# Designing a nanobody against a bacterial enamine/imine deaminase

The nanobody covers a largely helical patch of a bacterial enamine/imine deaminase, where aspartates sit beside hydrophobic side chains and a lysine.

Target sequence: MKIINTVNAPKAIGPYTQAILVNNTLYVSGQLPVELESGTKLDDVYAATLKCLSYILEIVSAAGMTKTNIVKCNVYLKDLDDFAIMNKAYGEFFSDHKPARVAIEVSKLPKDVVVEIDCIAAI

Starting nanobody: QVQLQESGGGLVQPGGSLRLSCAASGSGVPDYALGWYRQPPGKQREWVATITPKLRPYYADSVKGRFAISRDNAKNTVYLQMNDLKPEDTAVYYCNAENMLAKSWGQGTQVTVSS

Structure prediction before any mutation:
Amino acid sequence: MKIINTVNAPKAIGPYTQAILVNNTLYVSGQLPVELESGTKLDDVYAATLKCLSYILEIVSAAGMTKTNIVKCNVYLKDLDDFAIMNKAYGEFFSDHKPARVAIEVSKLPKDVVVEIDCIAAI
Amino acid sequence: QVQLQESGGGLVQPGGSLRLSCAASGSGVPDYALGWYRQPPGKQREWVATITPKLRPYYADSVKGRFAISRDNAKNTVYLQMNDLKPEDTAVYYCNAENMLAKSWGQGTQVTVSS
């Protein structure tokens, strides 16, 4: 197994890694919609969704994979009433690619963010 | 399951204003995000604006500051106030309703911005 890290996504600040590659399958930690330098969170669900997915793509690319290798996304929303806006950003990001997906509302997210996304990628 | 009917389209001069309405019917309308898309001549349908069940509005960059979306949940109606209209805003405007399980479209209303 191989630990994947990139400076182009938020650093791991606890007992986890950005991603682990095992048997051609990449497991990517949940990404928060925060700016790299300032740590300022994005409260606009559209922009926040794109930010989470952009960090996922940076980590996936650091493992030598592409957007079309993303096979599953888990989307965690602070408020499921934001589903349509999340879904719009998500669909624009992936274009013709359609990973498997779960989208749910959760009771609380880190930093009280509006969305968190993790993924699985594979060759 | 949700039915949508647009109204308020028409011909307007550049710099003018127009207000679109979309009446929604069917069960559960307050739980839907309501919005507007448009299809300019010879182009693909593009997103314009969406308002969530909790009244949070979102806009495409091309219309920010000029368009305002609102909804009246008592009337199950979504509105698009379009100000400072430009020839580029000429399109068929479609009302849209979406939640996790369903997406519905109206038939469209023509907006033409021309001298």

Every binding outcome here, like every structure, comes from computation rather than measurement. Numbering is sequential along each chain, not an antibody scheme, and residues are the binder's unless marked as the target's. Each round modifies the baseline, the best design so far.

## Round 1: K54→L/Y58→R/E98→R

If you try K54→L/Y58→R/E98→R, what do you anticipate for binding?

Prediction: A large decline. In the baseline's CDR2, K54 forms salt bridges with target D79 and D81, and Y58 rests against target D44 and I85. E98, in CDR3, hydrogen-bonds to target N87. The variant cannot be placed reliably, so its contacts are unknown.

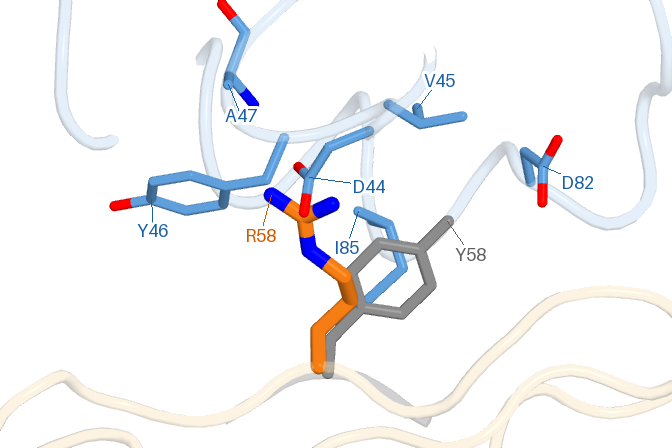
Y58→R overlaid on the baseline pose near target D44 and I85, with the old side chain gray, the new orange and target residues blue. Only one of the repeated predictions is pictured each time, with dashes for its possible hydrogen bonds; the discussion ignores those that don't recur across predictions.

## Round 2: P53→Y/K54→Y/N99→M

How does P53→Y/K54→Y/N99→M look for binding?

Prediction: Very poor, with no dependable pose. P53 lies against target D81, while N99 in CDR3 grazes target F83. Losing K54's charge beside the aspartates may matter, though no change is isolated.

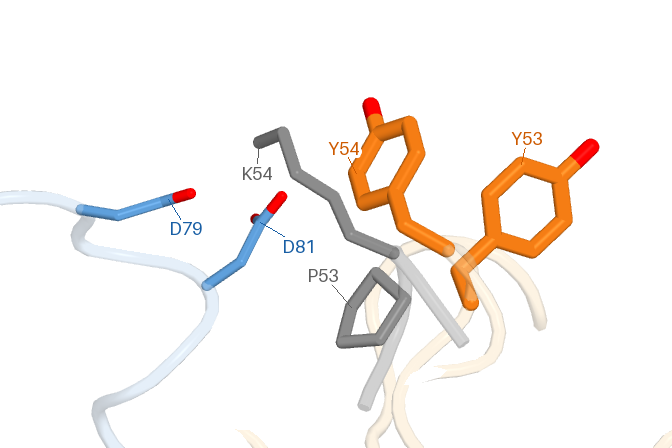
P53→Y and K54→Y beside target D79 and D81.

## Round 3: K54→E/R56→G

Does K54→E/R56→G damage the interface?

Prediction: Yes, binding likely suffers badly. K54 and its CDR2 neighbor R56 together pair with target D79, D81 and D82. Reversing one charge and deleting the other plausibly turns attraction into repulsion, and no convincing complex emerges.

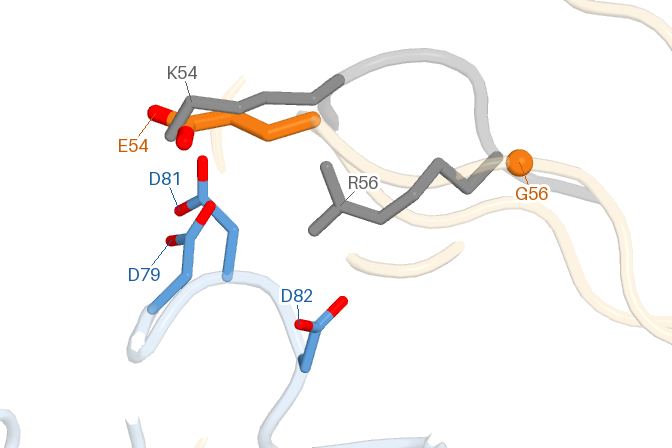
K54→E/R56→G overlaid on the baseline pose near target D79, D81 and D82.

## Round 4: T50→W/R56→M/Y58→S

True or false: T50→W/R56→M/Y58→S strengthens binding.

Prediction: False; binding gets much weaker. T50 (CDR2) and Y58 both contact target I85 in the baseline. Tryptophan may crowd that spot, and methionine cannot replace R56's salt bridges, but the variant's placement is uncertain.

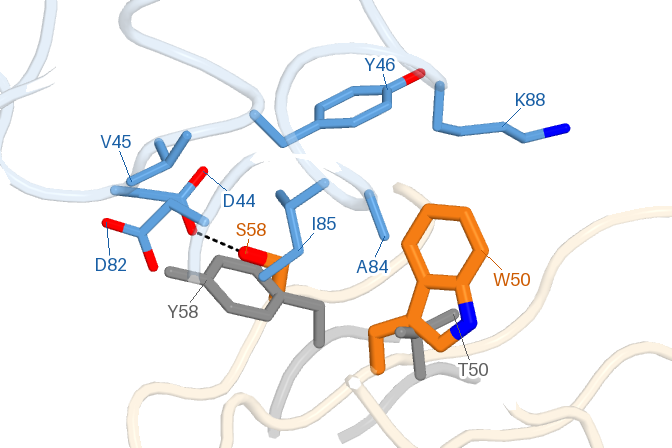
T50→W and Y58→S around target Y46, I85 and K88.

## Round 5: Y58→K

What would you expect from Y58→K?

Prediction: Essentially no change, so the baseline stays. Lysine keeps contact with target I85 but loses target D44. Target D81 exchanges its salt bridge with K54 for hydrogen bonds with T52 and K54's backbone, perhaps an even trade.

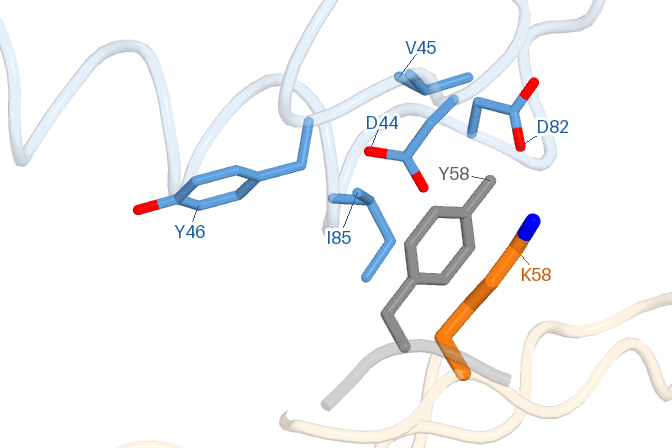
Y58→K near target D44 and I85.

## Round 6: T50→L/Y58→K

How does binding fare with T50→L/Y58→K?

Prediction: About the same, and neither change is kept. Leucine reaches beyond target I85 to target A84 and K88, and lysine pairs with target D44. Losses may offset this, including K54's salt bridge to target D81 and E98's contact with target A84.

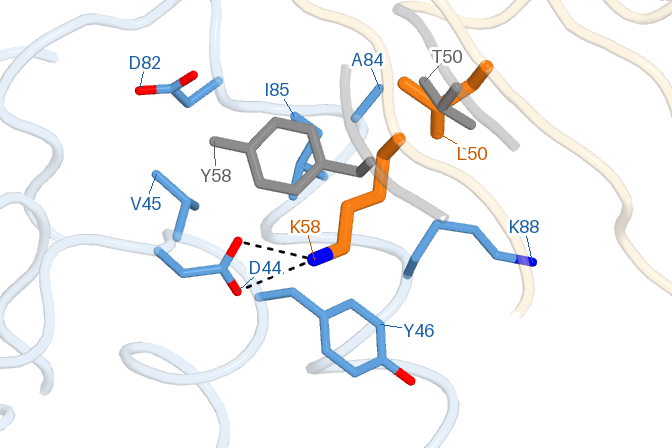
T50→L/Y58→K among target D44, A84, I85 and K88.

## Round 7: Y58→A

Can you tell whether Y58→A harms the interface?

Prediction: It likely benefits binding, and it joins the baseline. Alanine gives up target D44 but still touches target I85. Framework W47 now meets target Y46, and T52 meets target I85, suggesting that removing the ring lets neighbors settle closer.

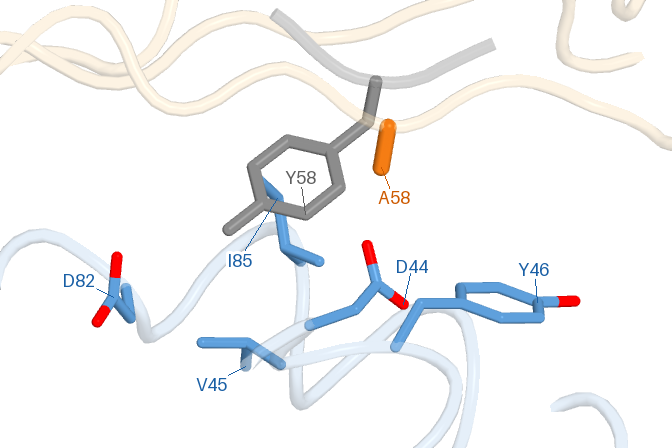
Y58→A beside target D44, Y46 and I85.

## Round 8: E98→Y

True or false: E98→Y tightens binding.

Prediction: False; binding weakens sharply. In this baseline, E98 forms a salt bridge with target K88. Tyrosine retains target A84, adds target F83 and hydrogen-bonds to target N87, while M100 loses target A103. The charge pair seems worth more than the new contacts.

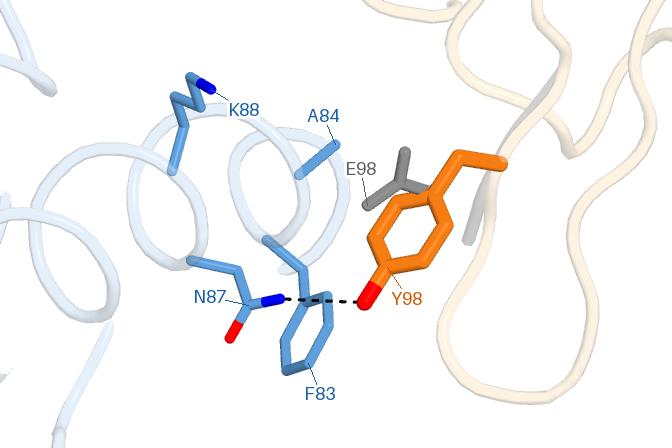
E98→Y with target F83, A84, N87 and K88.

## Round 9: D31→L/P57→I

If you make D31→L/P57→I, what happens to binding?

Prediction: An improvement, and both changes carry forward. Position 31 in CDR1 has no persistent target contact, and position 57 in CDR2 only brushes target D44 and I85, before and after. The benefit may be indirect: K54 and R56 gain packing against target D81 and D82 respectively, although P53 draws back from target D81.

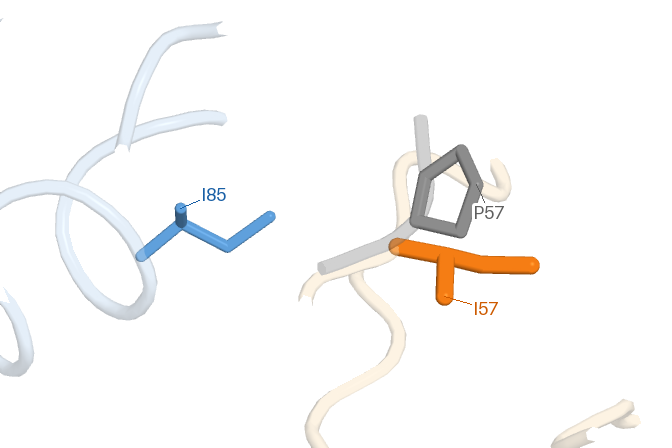
P57→I near target I85.

## Round 10: R56→F

How does R56→F look for binding?

Prediction: Poor; binding deteriorates steeply. The baseline arginine forms salt bridges with target D79, D81 and D82. Phenylalanine offers these carboxylates neither charge nor hydrogen bonds, which probably explains why no reliable pose appears.

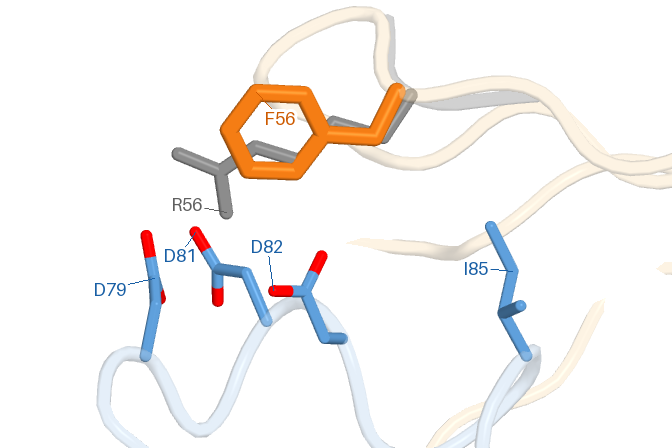
R56→F beside target D79, D81 and D82.

## Round 11: K54→V

Is K54→V harmful to the interface?

Prediction: Yes, likely severely. K54 lies along target D79 and D81, forming a salt bridge to the first and a backbone hydrogen bond to the second. Valine yields no trustworthy pose, suggesting that lysine's reach and charge matter.

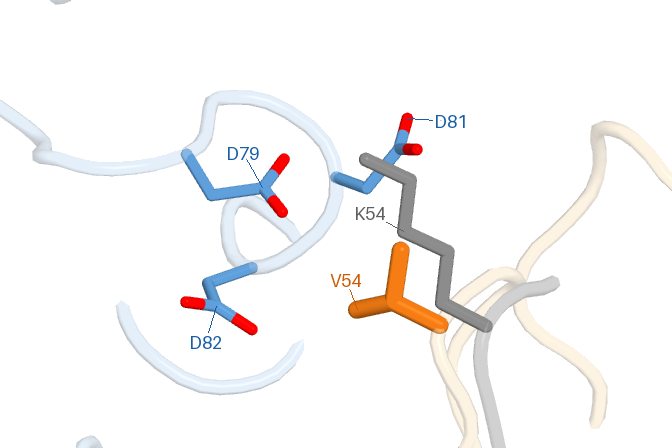
K54→V near target D79, D81 and D82.

## Round 12: P53→I/R56→L/I57→L

True or false: P53→I/R56→L/I57→L improves binding.

Prediction: False; binding is far weaker. Positions 53 and 57 remain marginal contacts. L56 nestles against target V45, D82 and I85, but this apparently cannot repay the loss of arginine's salt bridges.

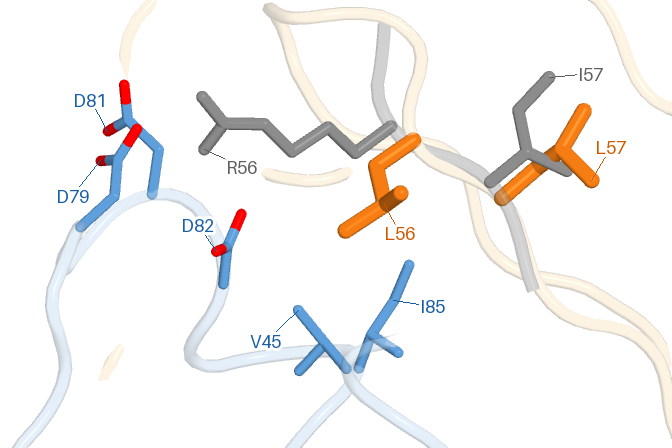
R56→L and I57→L near target V45, D82 and I85.

## Round 13: P30→G/P53→A/A102→S

What outcome do you anticipate from P30→G/P53→A/A102→S?

Prediction: Better binding, and all three enter the baseline. Where P53 only skims target D81, A53 makes a backbone hydrogen bond to it; alanine has the amide hydrogen that proline lacks. Positions 30 (CDR1) and 102 (CDR3) make no lasting contact either way. The new bond is a plausible cause, though untested alone.

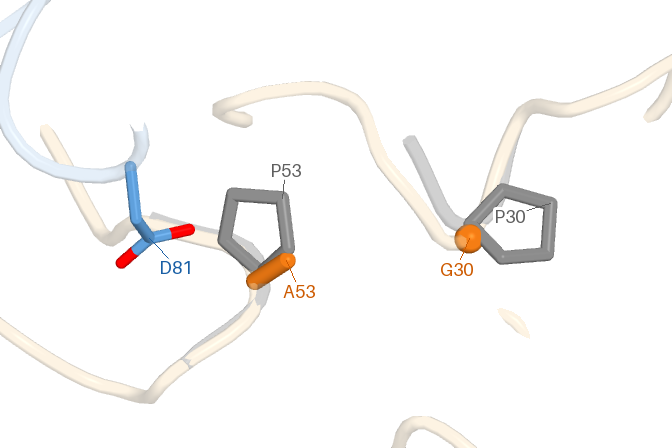
P53→A and P30→G, shown with target D81.

## Round 14: R56→N

What is the outlook for binding with R56→N?

Prediction: Poor; binding declines. Shorter, neutral asparagine replaces the salt bridges with a hydrogen bond to target D82, and A53 loses its bond to target D81. Polarity alone seems insufficient here.

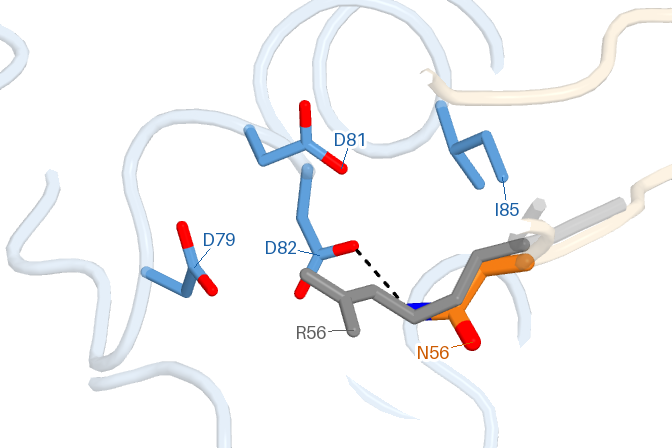
R56→N beside target D79, D81 and D82.

## Round 15: I57→N/A58→S/N99→Q

Does I57→N/A58→S/N99→Q hurt the interface?

Prediction: Yes, binding likely suffers. A58 touches target Y46 and I85, whereas polar serine keeps only the latter. Position 57 stays peripheral, and position 99 loses its faint contact with target F83. Thinner hydrophobic packing may be responsible, but the changes cannot be separated.

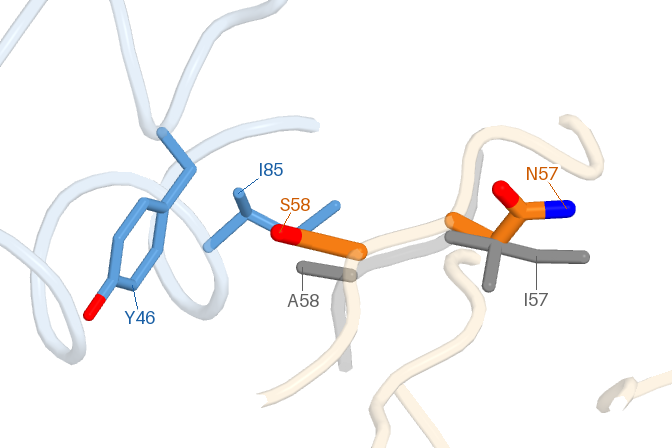
I57→N and A58→S near target Y46 and I85.

## Round 16: A58→P

True or false: A58→P strengthens binding.

Prediction: False; binding falls a long way. Proline holds target I85 but loses target Y46. Although R56 gains packing against target D79, E98 swaps its salt bridge with target K88 for a hydrogen bond to target N87. Proline's constrained backbone may shift the wider fit.

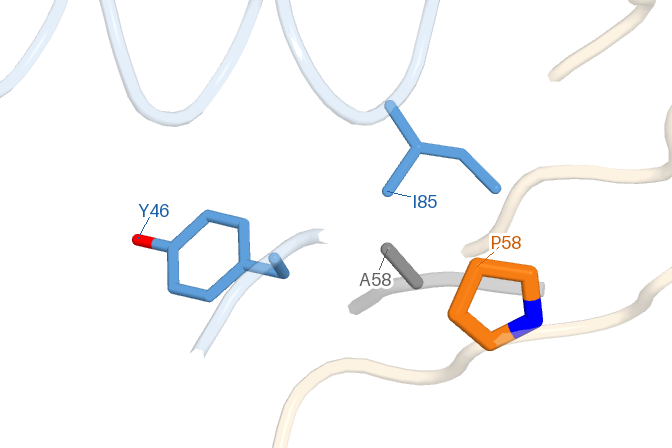
A58→P beside target Y46 and I85.

## Round 17: T50→R/K54→R/R56→S

If you try T50→R/K54→R/R56→S, what do you expect?

Prediction: A large decline, with no credible pose. Position 54 stays positive, but serine cannot reproduce R56's salt bridges. A bulky arginine may also fit poorly where T50 lightly touches target A84, I85 and positively charged K88.

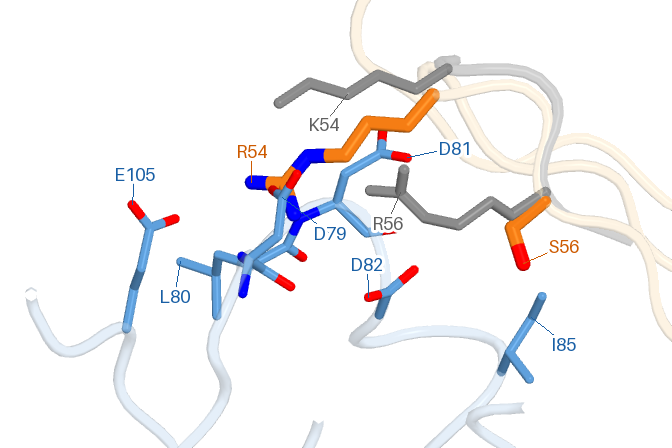
K54→R and R56→S overlaid on the baseline pose near target D79, D81 and D82.

## Round 18: R56→K/E98→I

How does R56→K/E98→I look for binding?

Prediction: Unfavorable; binding weakens. Lysine pairs only with target D82, whereas arginine's broader tip spans the aspartate cluster. Isoleucine loses E98's contacts with target A84 and K88, and framework Y37 loses its hydrogen bond to that same lysine. Either change could contribute.

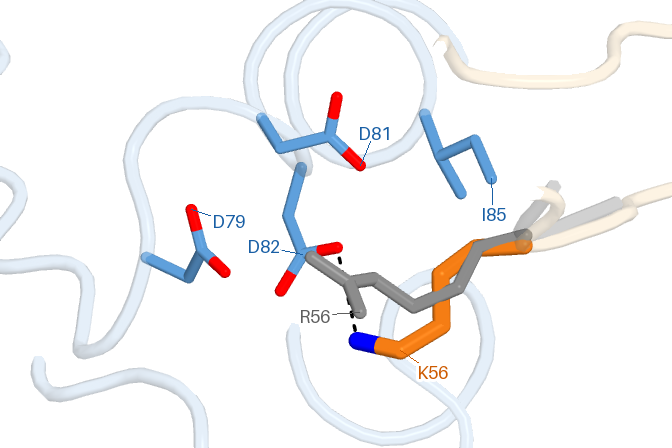
R56→K near target D79, D81 and D82.

## Round 19: A58→G

Would you say A58→G damages the interface?

Prediction: Yes, binding likely drops. Without alanine's methyl group, position 58 loses target Y46 and scarcely reaches target I85. Lost packing, perhaps with added flexibility, is a reasonable explanation.

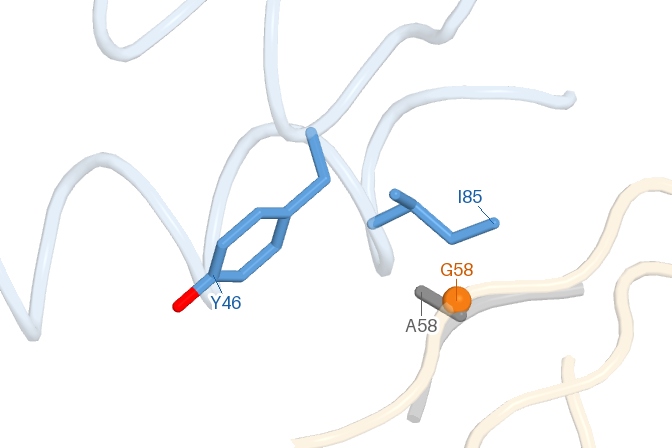
A58→G beside target Y46 and I85.

## The final design

The best design comes from round 13 and carries P30→G/D31→L/P53→A/P57→I/Y58→A/A102→S. It is predicted to bind far better than the start, with a confidently modelled interface.

Final sequence: QVQLQESGGGLVQPGGSLRLSCAASGSGVGLYALGWYRQPPGKQREWVATITAKLRIAYADSVKGRFAISRDNAKNTVYLQMNDLKPEDTAVYYCNAENMLSKSWGQGTQVTVSS

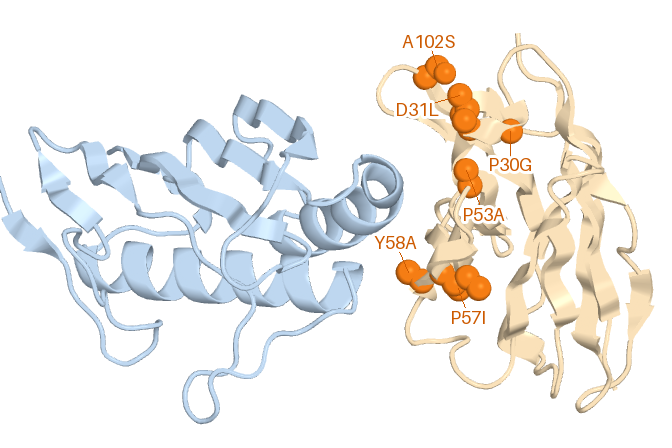
The final complex, with the target pale blue, the binder pale orange and side chains that differ from the start as orange spheres.

## What this target wants

The predictions favor long, positive side chains facing target D79, D81 and D82: lysine at binder position 54 and arginine at 56. T52 and the backbones of A53 and K54 add hydrogen bonds to target D81.

Against target Y46 and I85, they favor a small hydrophobic side chain, alanine, at 58. Glutamate at 98 complements target K88, which framework Y37 and W47 also contact, while hydrophobic M100 covers target L80 and F83.

The predictions argue against removing the charges at 54, 56 or 98, even in exchange for more packing, and against glycine or proline at 58.